Antibody variants against barnase inhibitor

The target was barnase inhibitor: MRQGESEAIISAAQTRERCIFDVALDGLTDKGQILDALAQRFDMPRWFGHNWDALYDCLTDLSWLPGKGYVLVLTKVAPDTRAASILTDLLTDCCEYWQDRGVPFHVFAQTTRSADAA

The starting antibody Fv, with VH and VL each numbered sequentially, was: VH: QVQLVQSGAEVKKPGASVKVSCKAFGYDFTDYSIHWVRQAPGQGLEWVGWIKPKRGDTNYAQKFQGRVTMTRDTSISTAYMELSRLRSDDTAVYYCARMQERLIYFVDDDYWGQGTMVTVSS VL: DIQMTQSPSSVSASVGDRVTIACRASQSVSDDLNWYQQRPGKAPQLLIYAADILHSGVPSRFSGSGSGTDFTLTINSLQPEDFATYYCQQINIYPITFGGGTKLEIK

Co-folded model of the target and the binder:
């Protein structure tokens, strides 16, 4: 079920020639570790400041990763944490930024409390 | 399994109120919004609003503002939708649902209650 | 409110046919367009989200396409269980709004 969902997301992104960023957060709750995982996956430039504002600035730039659009797939997101709340708000703002500019930027998320774990 | 179970059918007169319940099973009720959607007989789907169970925050479609109240009781994992000053065109099946929301897609959300028929007639 | 216009309102088709259903938004909804299937007497079920992503368990004969204002649901090689009513739904701007539905009937 979840494997099929990931395949559908990846297939849709490939068909539309969008850059795909699959990041497993492994239930991390620490700001620094979450920022490190995202910085590594997005190949963030050396001037990345390792804070939430710097993450927003990089995700609304993406000039070092040119493409027709971007898809972020987050797995194992720890729910009900301050870091997850801030990241979610930040990513929402990134989606709005790119939407206003006509560039696809889509975020798909699965928490560690996923209902599919029945 | 995730399941939403709604209260039974209601018959009401114009001007009355109805309160429909939606009991959640199989997940942490406080982690997900509950949406309400209605469907008049032979008609399409109409979004009424949502409630976030943790704090009780709500968002109502403007059409229902002032007539709808959404509440919850987290101790029994139950959401409620109350519609007041009923009129005949409120006759519909009312569904509660967990559904996907804008911008960030949580890929698990597609769970619907069985629906509650509310009939408003004189 | 964003108005969602579906066409056709009904279509008759045979098992094995290919069917397309159109949905048009009164203003851009980006990719935030979902498709639901509703069988008689049942709650709606999600088929496609974000315009073109199949929900878990949905057969590959279903596909979605489009962005902005114009969207299409395609069903390849209709099966008996596909005779139902189909709704598009936008979630870009509150209030969430649905198309008027397309009833797919057996010919």
């Amino acid at each position: 079920m979840r494997q099929g969902e990931s395949e559908a997301i990846i297939s849709a992104a490939q068909t539309r020639e969008r850059c795909i960023f699959d990041v497993a957060l492994d239930g991390l709750t620490d700001k620094g570790q979450i920022l490190d995982a995202l910085a590594q996956r997005f190949d963030m430039p050396r001037w990345f400041g390792h804070n939430w504002d710097a993450l927003y600035d990089c995700l609304t730039d993406l000039s070092w990763l040119p493409g027709k659009g971007y898809v972020l797939v987050l797995t194992k997101v720890a729910p009900d944490t301050r870091a997850a709340s801030i990241l979610t708000d930040l990513l929402t703002d990134c989606c709005e930024y790119w939407q206003d500019r006509g560039v696809p930027f889509h975020v798909f998320a699965q928490t560690t409390r996923s209902a599919d774990a029945a | 399994q995730v399941q939403l179970v709604q209260s039974g059918a209601e018959v009401k007169k114009p001007g009355a109120s109805v309160k429909v319940s939606c009991k959640a099973f199989g997940y942490d009720f406080t982690d997900y919004s509950i949406h309400w959607v209605r469907q008049a007989p032979g008609q399409g789907l109409e979004w009424v609003g949502w409630i976030k169970p943790k704090r009780g925050d709500t968002n109502y479609a403007q059409k229902f503002q002032g007539r709808v109240t959404m509440t919850r009781d987290t101790s029994i994992s139950t959401a409620y939708m109350e519609l007041s000053r009923l009129r005949s065109d409120d006759t519909a099946v009312y569904y509660c649902a967990r559904m996907q929301e804008r911008l960030i897609y949580f890929v698990d959300d597609d769970y619907w209650g069985q629906g509650t028929m509310v009939t408003v007639s004189s | 409110d964003i108005q969602m216009t579906q066409s056709p309102s009904s279509v008759s088709a045979s098992v094995g046919d290919r069917v397309t259903i159109a949905c048009r938004a009164s203003q851009s909804v980006s990719d935030d367009l979902n498709w639901y299937q509703q069988r008689p007497g049942k709650a709606p079920q999600l088929l496609i989200y974000a315009a073109d992503i199949l929900h878990s368990g949905v057969p590959s004969r279903f596909s979605g396409s489009g962005s902005g204002t114009d969207f299409t649901l395609t069903i390849n090689s209709l099966q008996p269980e596909d005779f139902a009513t189909y709704y598009c739904q936008q979630i870009n701007i509150y209030p969430i709004t649905f198309g008027g539905g397309t009833k797919l009937e057996i010919k």

All structures and binding outcomes here were computed, and none was measured in an experiment.

The first variant carried VH Y105→V and was predicted to bind far more weakly than the starting design, which remained the template, the best design so far. In CDR-H3, the tyrosine had rested against target F108 while its backbone hydrogen-bonded to that of target V107 and A109. With valine, no reliable complex emerged. Valine has the same backbone groups, so the ring may have been needed to hold them in place.

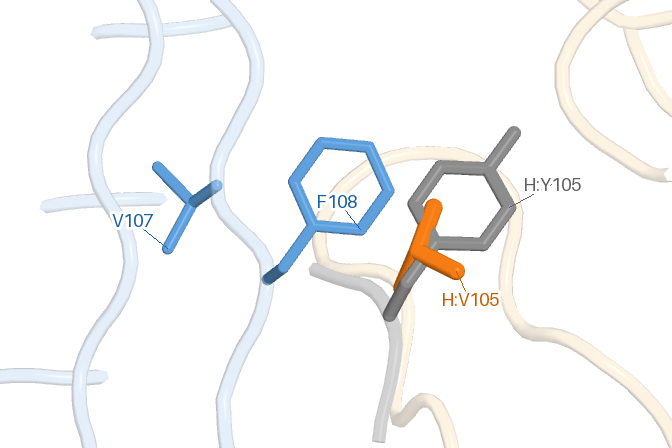
VH Y105→V near target V107 and F108, with the old side chain in gray, the new one in orange and target residues in blue. Dashes in these pictures mark polar contacts in a single prediction; the text counts only contacts that most of the models share.

Applied to the template, VL D31→P strongly disfavored predicted binding. This CDR-L1 aspartate had formed a salt bridge with target R18 and a hydrogen bond with target H106, whereas the variant could not be placed with confidence. Proline removes the charge and restricts the backbone, and either could have mattered.

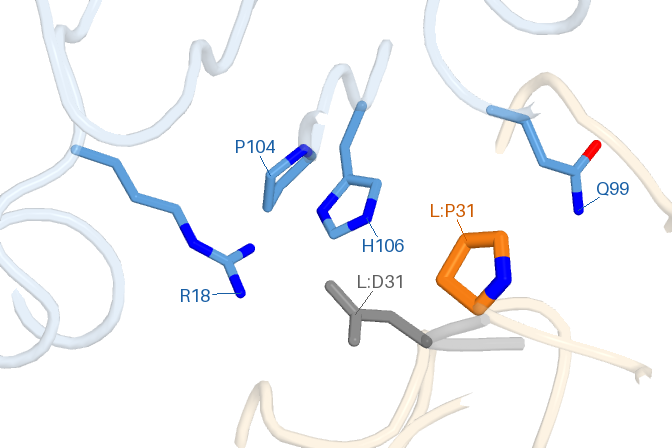
VL D31→P with target R18, Q99, P104 and H106.

When VL Y49→L was applied, predicted binding went down. Leucine at this framework position still lay against target F108, but lost the tyrosine's packing and hydrogen bond with target E5, probably because it is shorter and has no hydroxyl. The hydrogen bond from VL D31 to target H106 also disappeared.

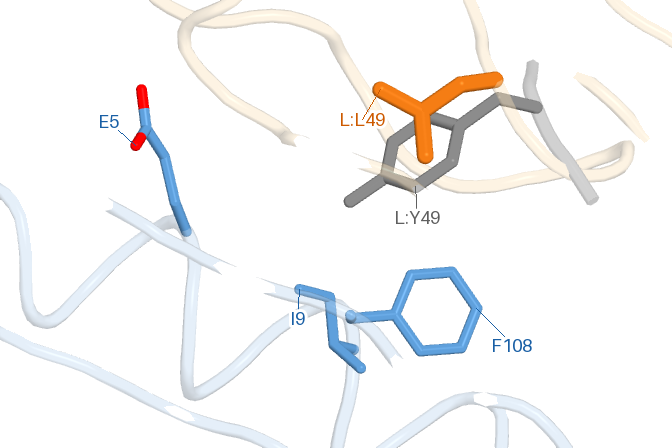
VL Y49→L beside target E5, I9 and F108.

A variant combining VH D31→K and VL S56→W was predicted to bind more weakly than the template. Lysine in CDR-H1 removed a negative charge near target D80 but gave up a salt bridge with target R113. Tryptophan in CDR-L2 lay against target R2 and E5, without the serine's backbone hydrogen bond to the latter. Either exchange could have caused the decline.

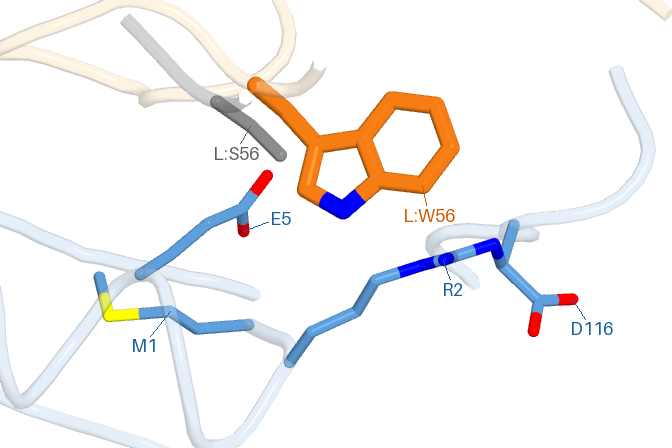
VL S56→W among target M1, R2, E5 and D116.

On the template, VL N92→Y favored predicted binding, and it was carried forward. The CDR-L3 asparagine had only grazed target Q99, while tyrosine packed against it, suggesting that the larger side chain filled space at the interface. VH I104 also gained contact with target T92, though that had happened in weaker variants too, and VL D31 lost its hydrogen bond to target H106.

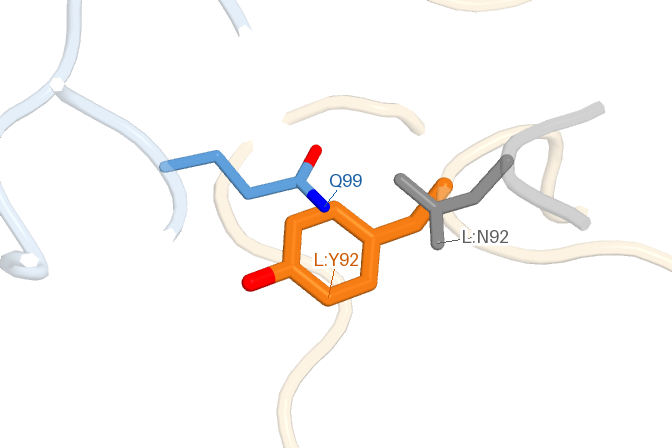
VL N92→Y next to target Q99.

With VH F106→L and VL Y49→R applied together, predicted binding fell sharply. Leucine hardly reached target A109, where the phenylalanine had packed. Arginine touched target I9 and F108, placing a charge against nonpolar side chains, and VL A50 lost contact with target F108. Both edits plausibly hurt, despite a new salt bridge between VH K54 and target D80.

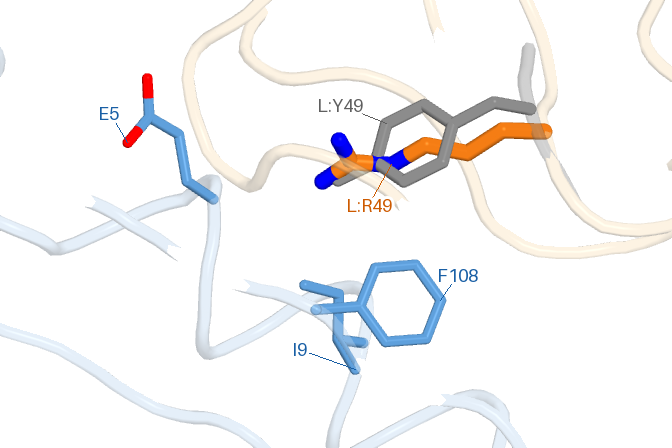
VL Y49→R with target E5, I9 and F108.

Next came VL D32→H, which was predicted to bind more weakly than the template. Histidine packed against target H106, which the aspartate had only brushed, and VL D31 regained its hydrogen bond there. Farther away, VH L103 lost contact with target T92. These mixed changes did not clearly explain the result.

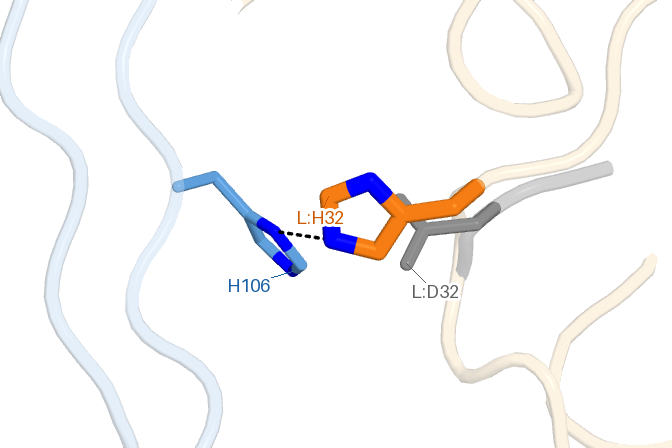
VL D32→H beside target H106.

Applied to the template, VL D31→E favored modelled binding and was kept. By now the aspartate formed salt bridges with target R16 and R18. Glutamate preserved these but no longer packed against target H106, which gained a hydrogen bond from VL D32. Its extra methylene may have let it reach the arginines while leaving room for its neighbor.

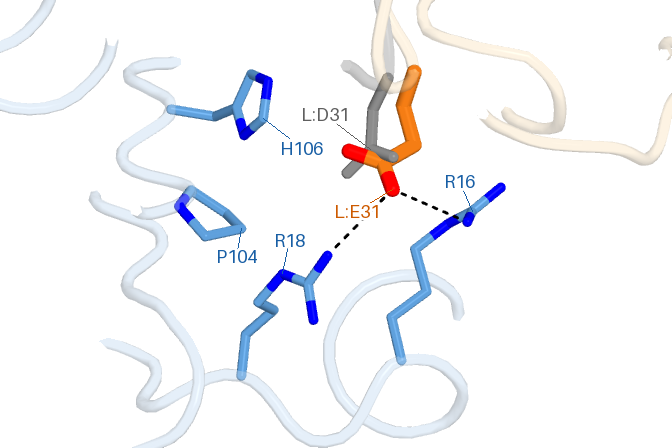
VL D31→E with target R16, R18, P104 and H106.

When VH Y105→L was introduced, predicted binding dropped steeply. The tyrosine's packing against target F108 and backbone pairing with target V107 and A109 gave way to an uncertain binding arrangement. Leucine fared as valine had, suggesting that hydrophobicity alone could not replace tyrosine's size, flat ring or hydroxyl.

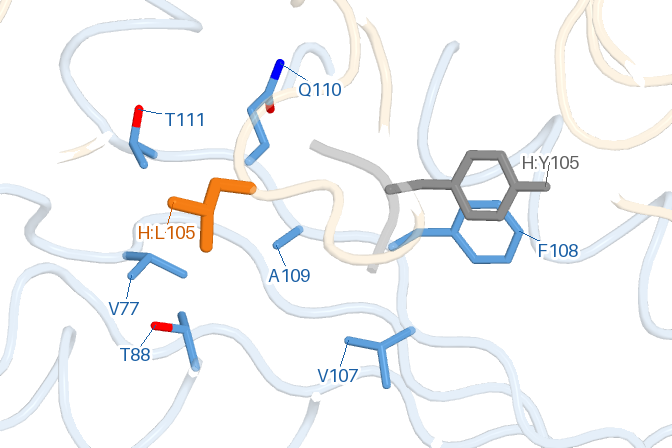
VH Y105→L laid onto the earlier design's pose, with target residues including T88, V107, F108 and A109.

The variant with VL E31→R and VL Y92→L was predicted to bind far more weakly than the template. Glutamate had paired with target R16 and R18, and tyrosine had packed against target Q99, by now with a backbone hydrogen bond as well. The variant yielded no dependable structure. Repulsion between arginines was a likely contributor, but could not be separated from loss of the ring.

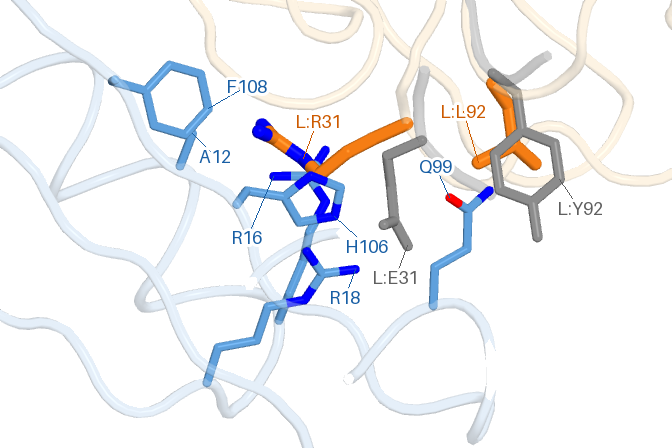
VL E31→R and VL Y92→L with target residues including R16, R18, Q99 and H106.

Together, VH D28→T and VH D31→S favored predicted binding, and both entered the template. Each CDR-H1 aspartate had sat near the similarly charged target D80. Threonine now touched and hydrogen-bonded to that residue, while serine lightly brushed target P79 and D80. Relief of charge repulsion probably helped, although neither edit was tested alone.

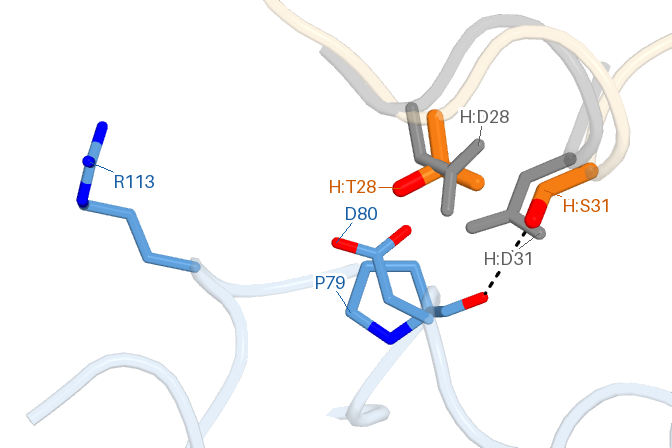
VH D28→T and VH D31→S near target P79, D80 and R113.

With VL D52→N, predicted binding stayed about flat, and the template was unchanged. The CDR-L2 aspartate's salt bridge with target R16 gave way to glancing contact with target A12 and R16, while VH D108 gained contact with target Q110. The bridge may have been dispensable because VL E31 engaged the same arginine.

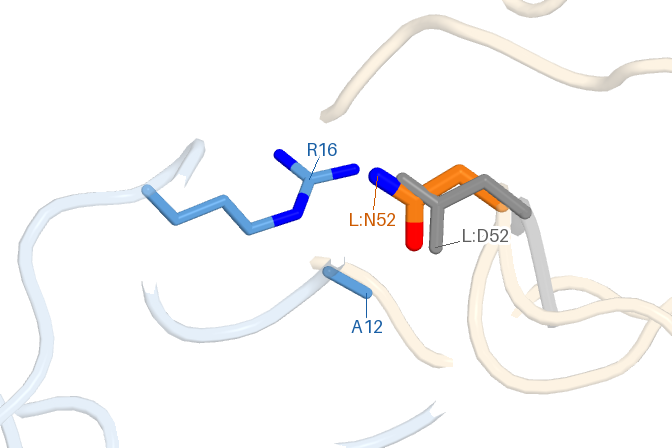
VL D52→N beside target A12 and R16.

A variant pairing VL D32→S with VL Y92→V was predicted to bind much more weakly than the template. Serine lost the hydrogen bond to target H106, although VL E31 picked one up, and valine scarcely reached target Q99. VH T28 also lost its hold on target D80. Both smaller side chains thus gave up contacts, and their shares of the loss were unknown.

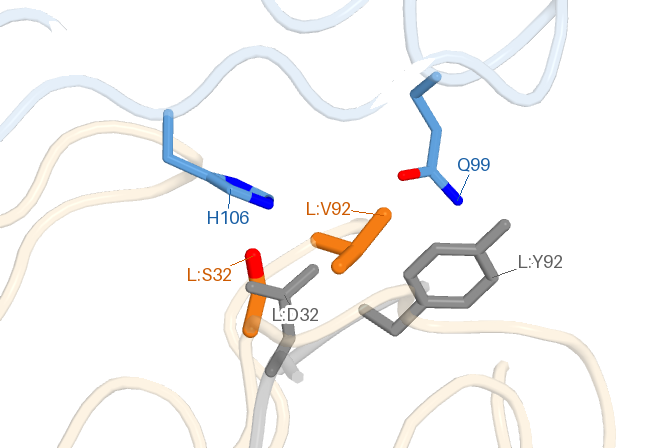
VL D32→S and VL Y92→V with target Q99 and H106.

Applied alone, VL Y92→D strongly disfavored predicted binding. Aspartate kept neither the close packing nor the backbone hydrogen bond with target Q99, and VL D32 lost its hydrogen bond to target H106. A short, charged side chain seemed a poor substitute for the broad surface of a ring.

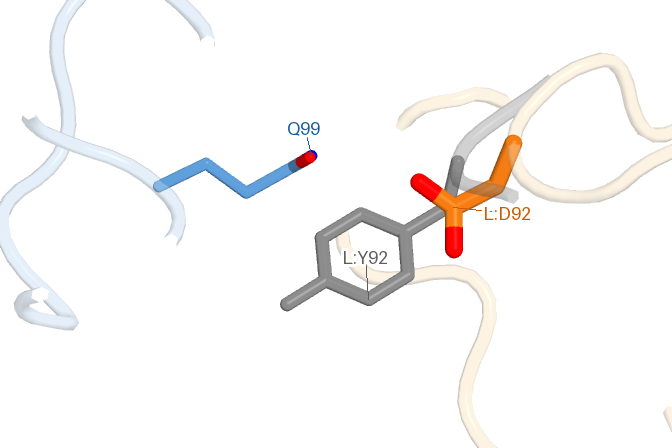
VL Y92→D next to target Q99.

When VH T28→W was applied, predicted binding held roughly level, and threonine stayed in the template. Tryptophan lost the hydrogen bond to target D80 but lay against both target P79 and D80. The wider contact may have compensated, or the main need here may simply have been an uncharged residue.

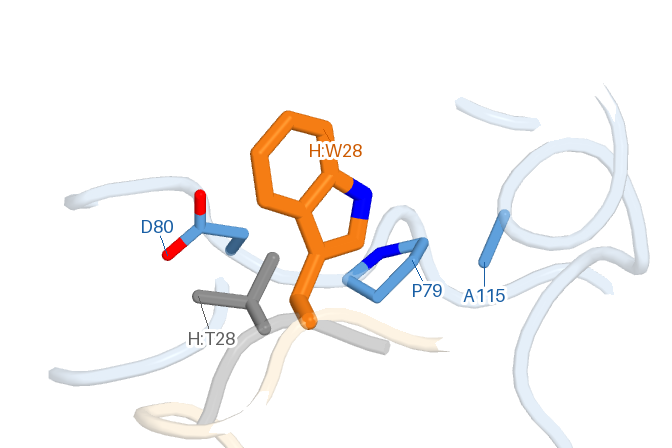
VH T28→W near target P79, D80 and A115.

The variant carrying VL D52→N and VL Y92→L was predicted to bind more weakly than the template. Asparagine traded the salt bridge with target R16 for contact with target A12, and leucine only skimmed target Q99. Contacts from VH F106 to target T88 and from VL D32 to target H106 also went. Since VL D52→N alone had been about neutral, losing the tyrosine was the likelier cause.

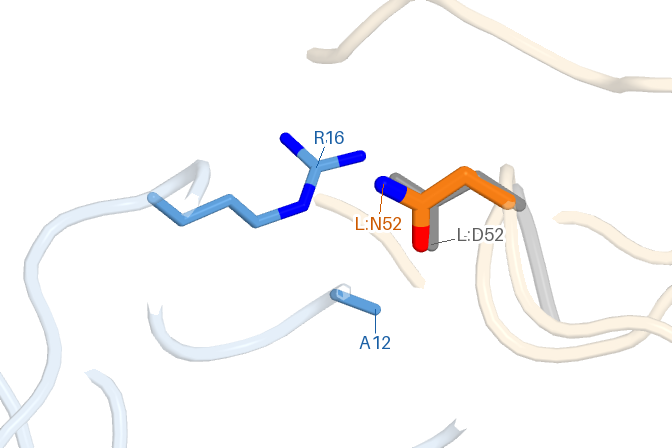
VL D52→N with target A12 and R16.

The best design overall carried VH D28→T, VH D31→S, VL D31→E and VL N92→Y. It had a confidently modelled interface and was predicted to bind far better than the start: VH: QVQLVQSGAEVKKPGASVKVSCKAFGYTFTSYSIHWVRQAPGQGLEWVGWIKPKRGDTNYAQKFQGRVTMTRDTSISTAYMELSRLRSDDTAVYYCARMQERLIYFVDDDYWGQGTMVTVSS VL: DIQMTQSPSSVSASVGDRVTIACRASQSVSEDLNWYQQRPGKAPQLLIYAADILHSGVPSRFSGSGSGTDFTLTINSLQPEDFATYYCQQIYIYPITFGGGTKLEIK

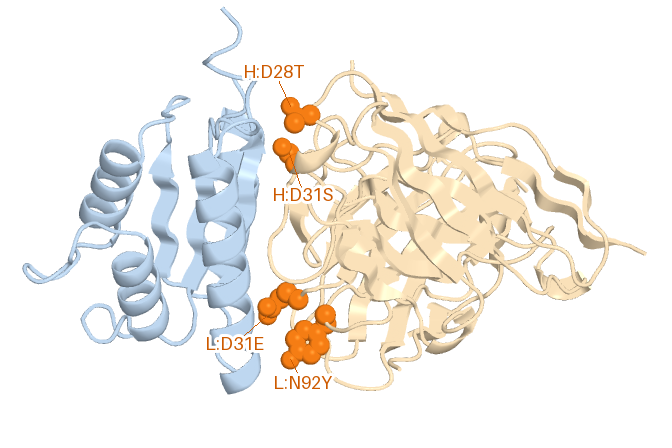
The whole final complex, with the target in pale blue, the binder in pale orange and side chains that differ from the start as orange spheres.

Against this target, the predictions favored a CDR-H3 that paired its backbone with the target strand at V107 and A109, through VH Y105 and VH V107. Tyrosine suited VH position 105 far better than valine or leucine did. Around it, nonpolar VH L103, I104 and F106 covered the strand and neighboring helix, while VL Y49, A50 and I53 gathered around target F108. Tyrosine was also preferred to leucine at VL position 49, where it could reach target E5.

Beyond that core, the predictions favored an acid at VL position 31, preferably glutamate, facing target R16 and R18, along with aspartate at VL position 32 by target H106 and tyrosine at VL position 92 against target Q99. Near target D80, uncharged residues at VH positions 28 and 31 did better than a pair of aspartates. VH position 28 tolerated bulk, and VL position 52 tolerated losing its charge. The changes to avoid, by these predictions, were swapping interface tyrosines for aliphatic or charged residues, putting proline or probably a positive charge opposite the target's R16 and R18, and crowding acids around target D80.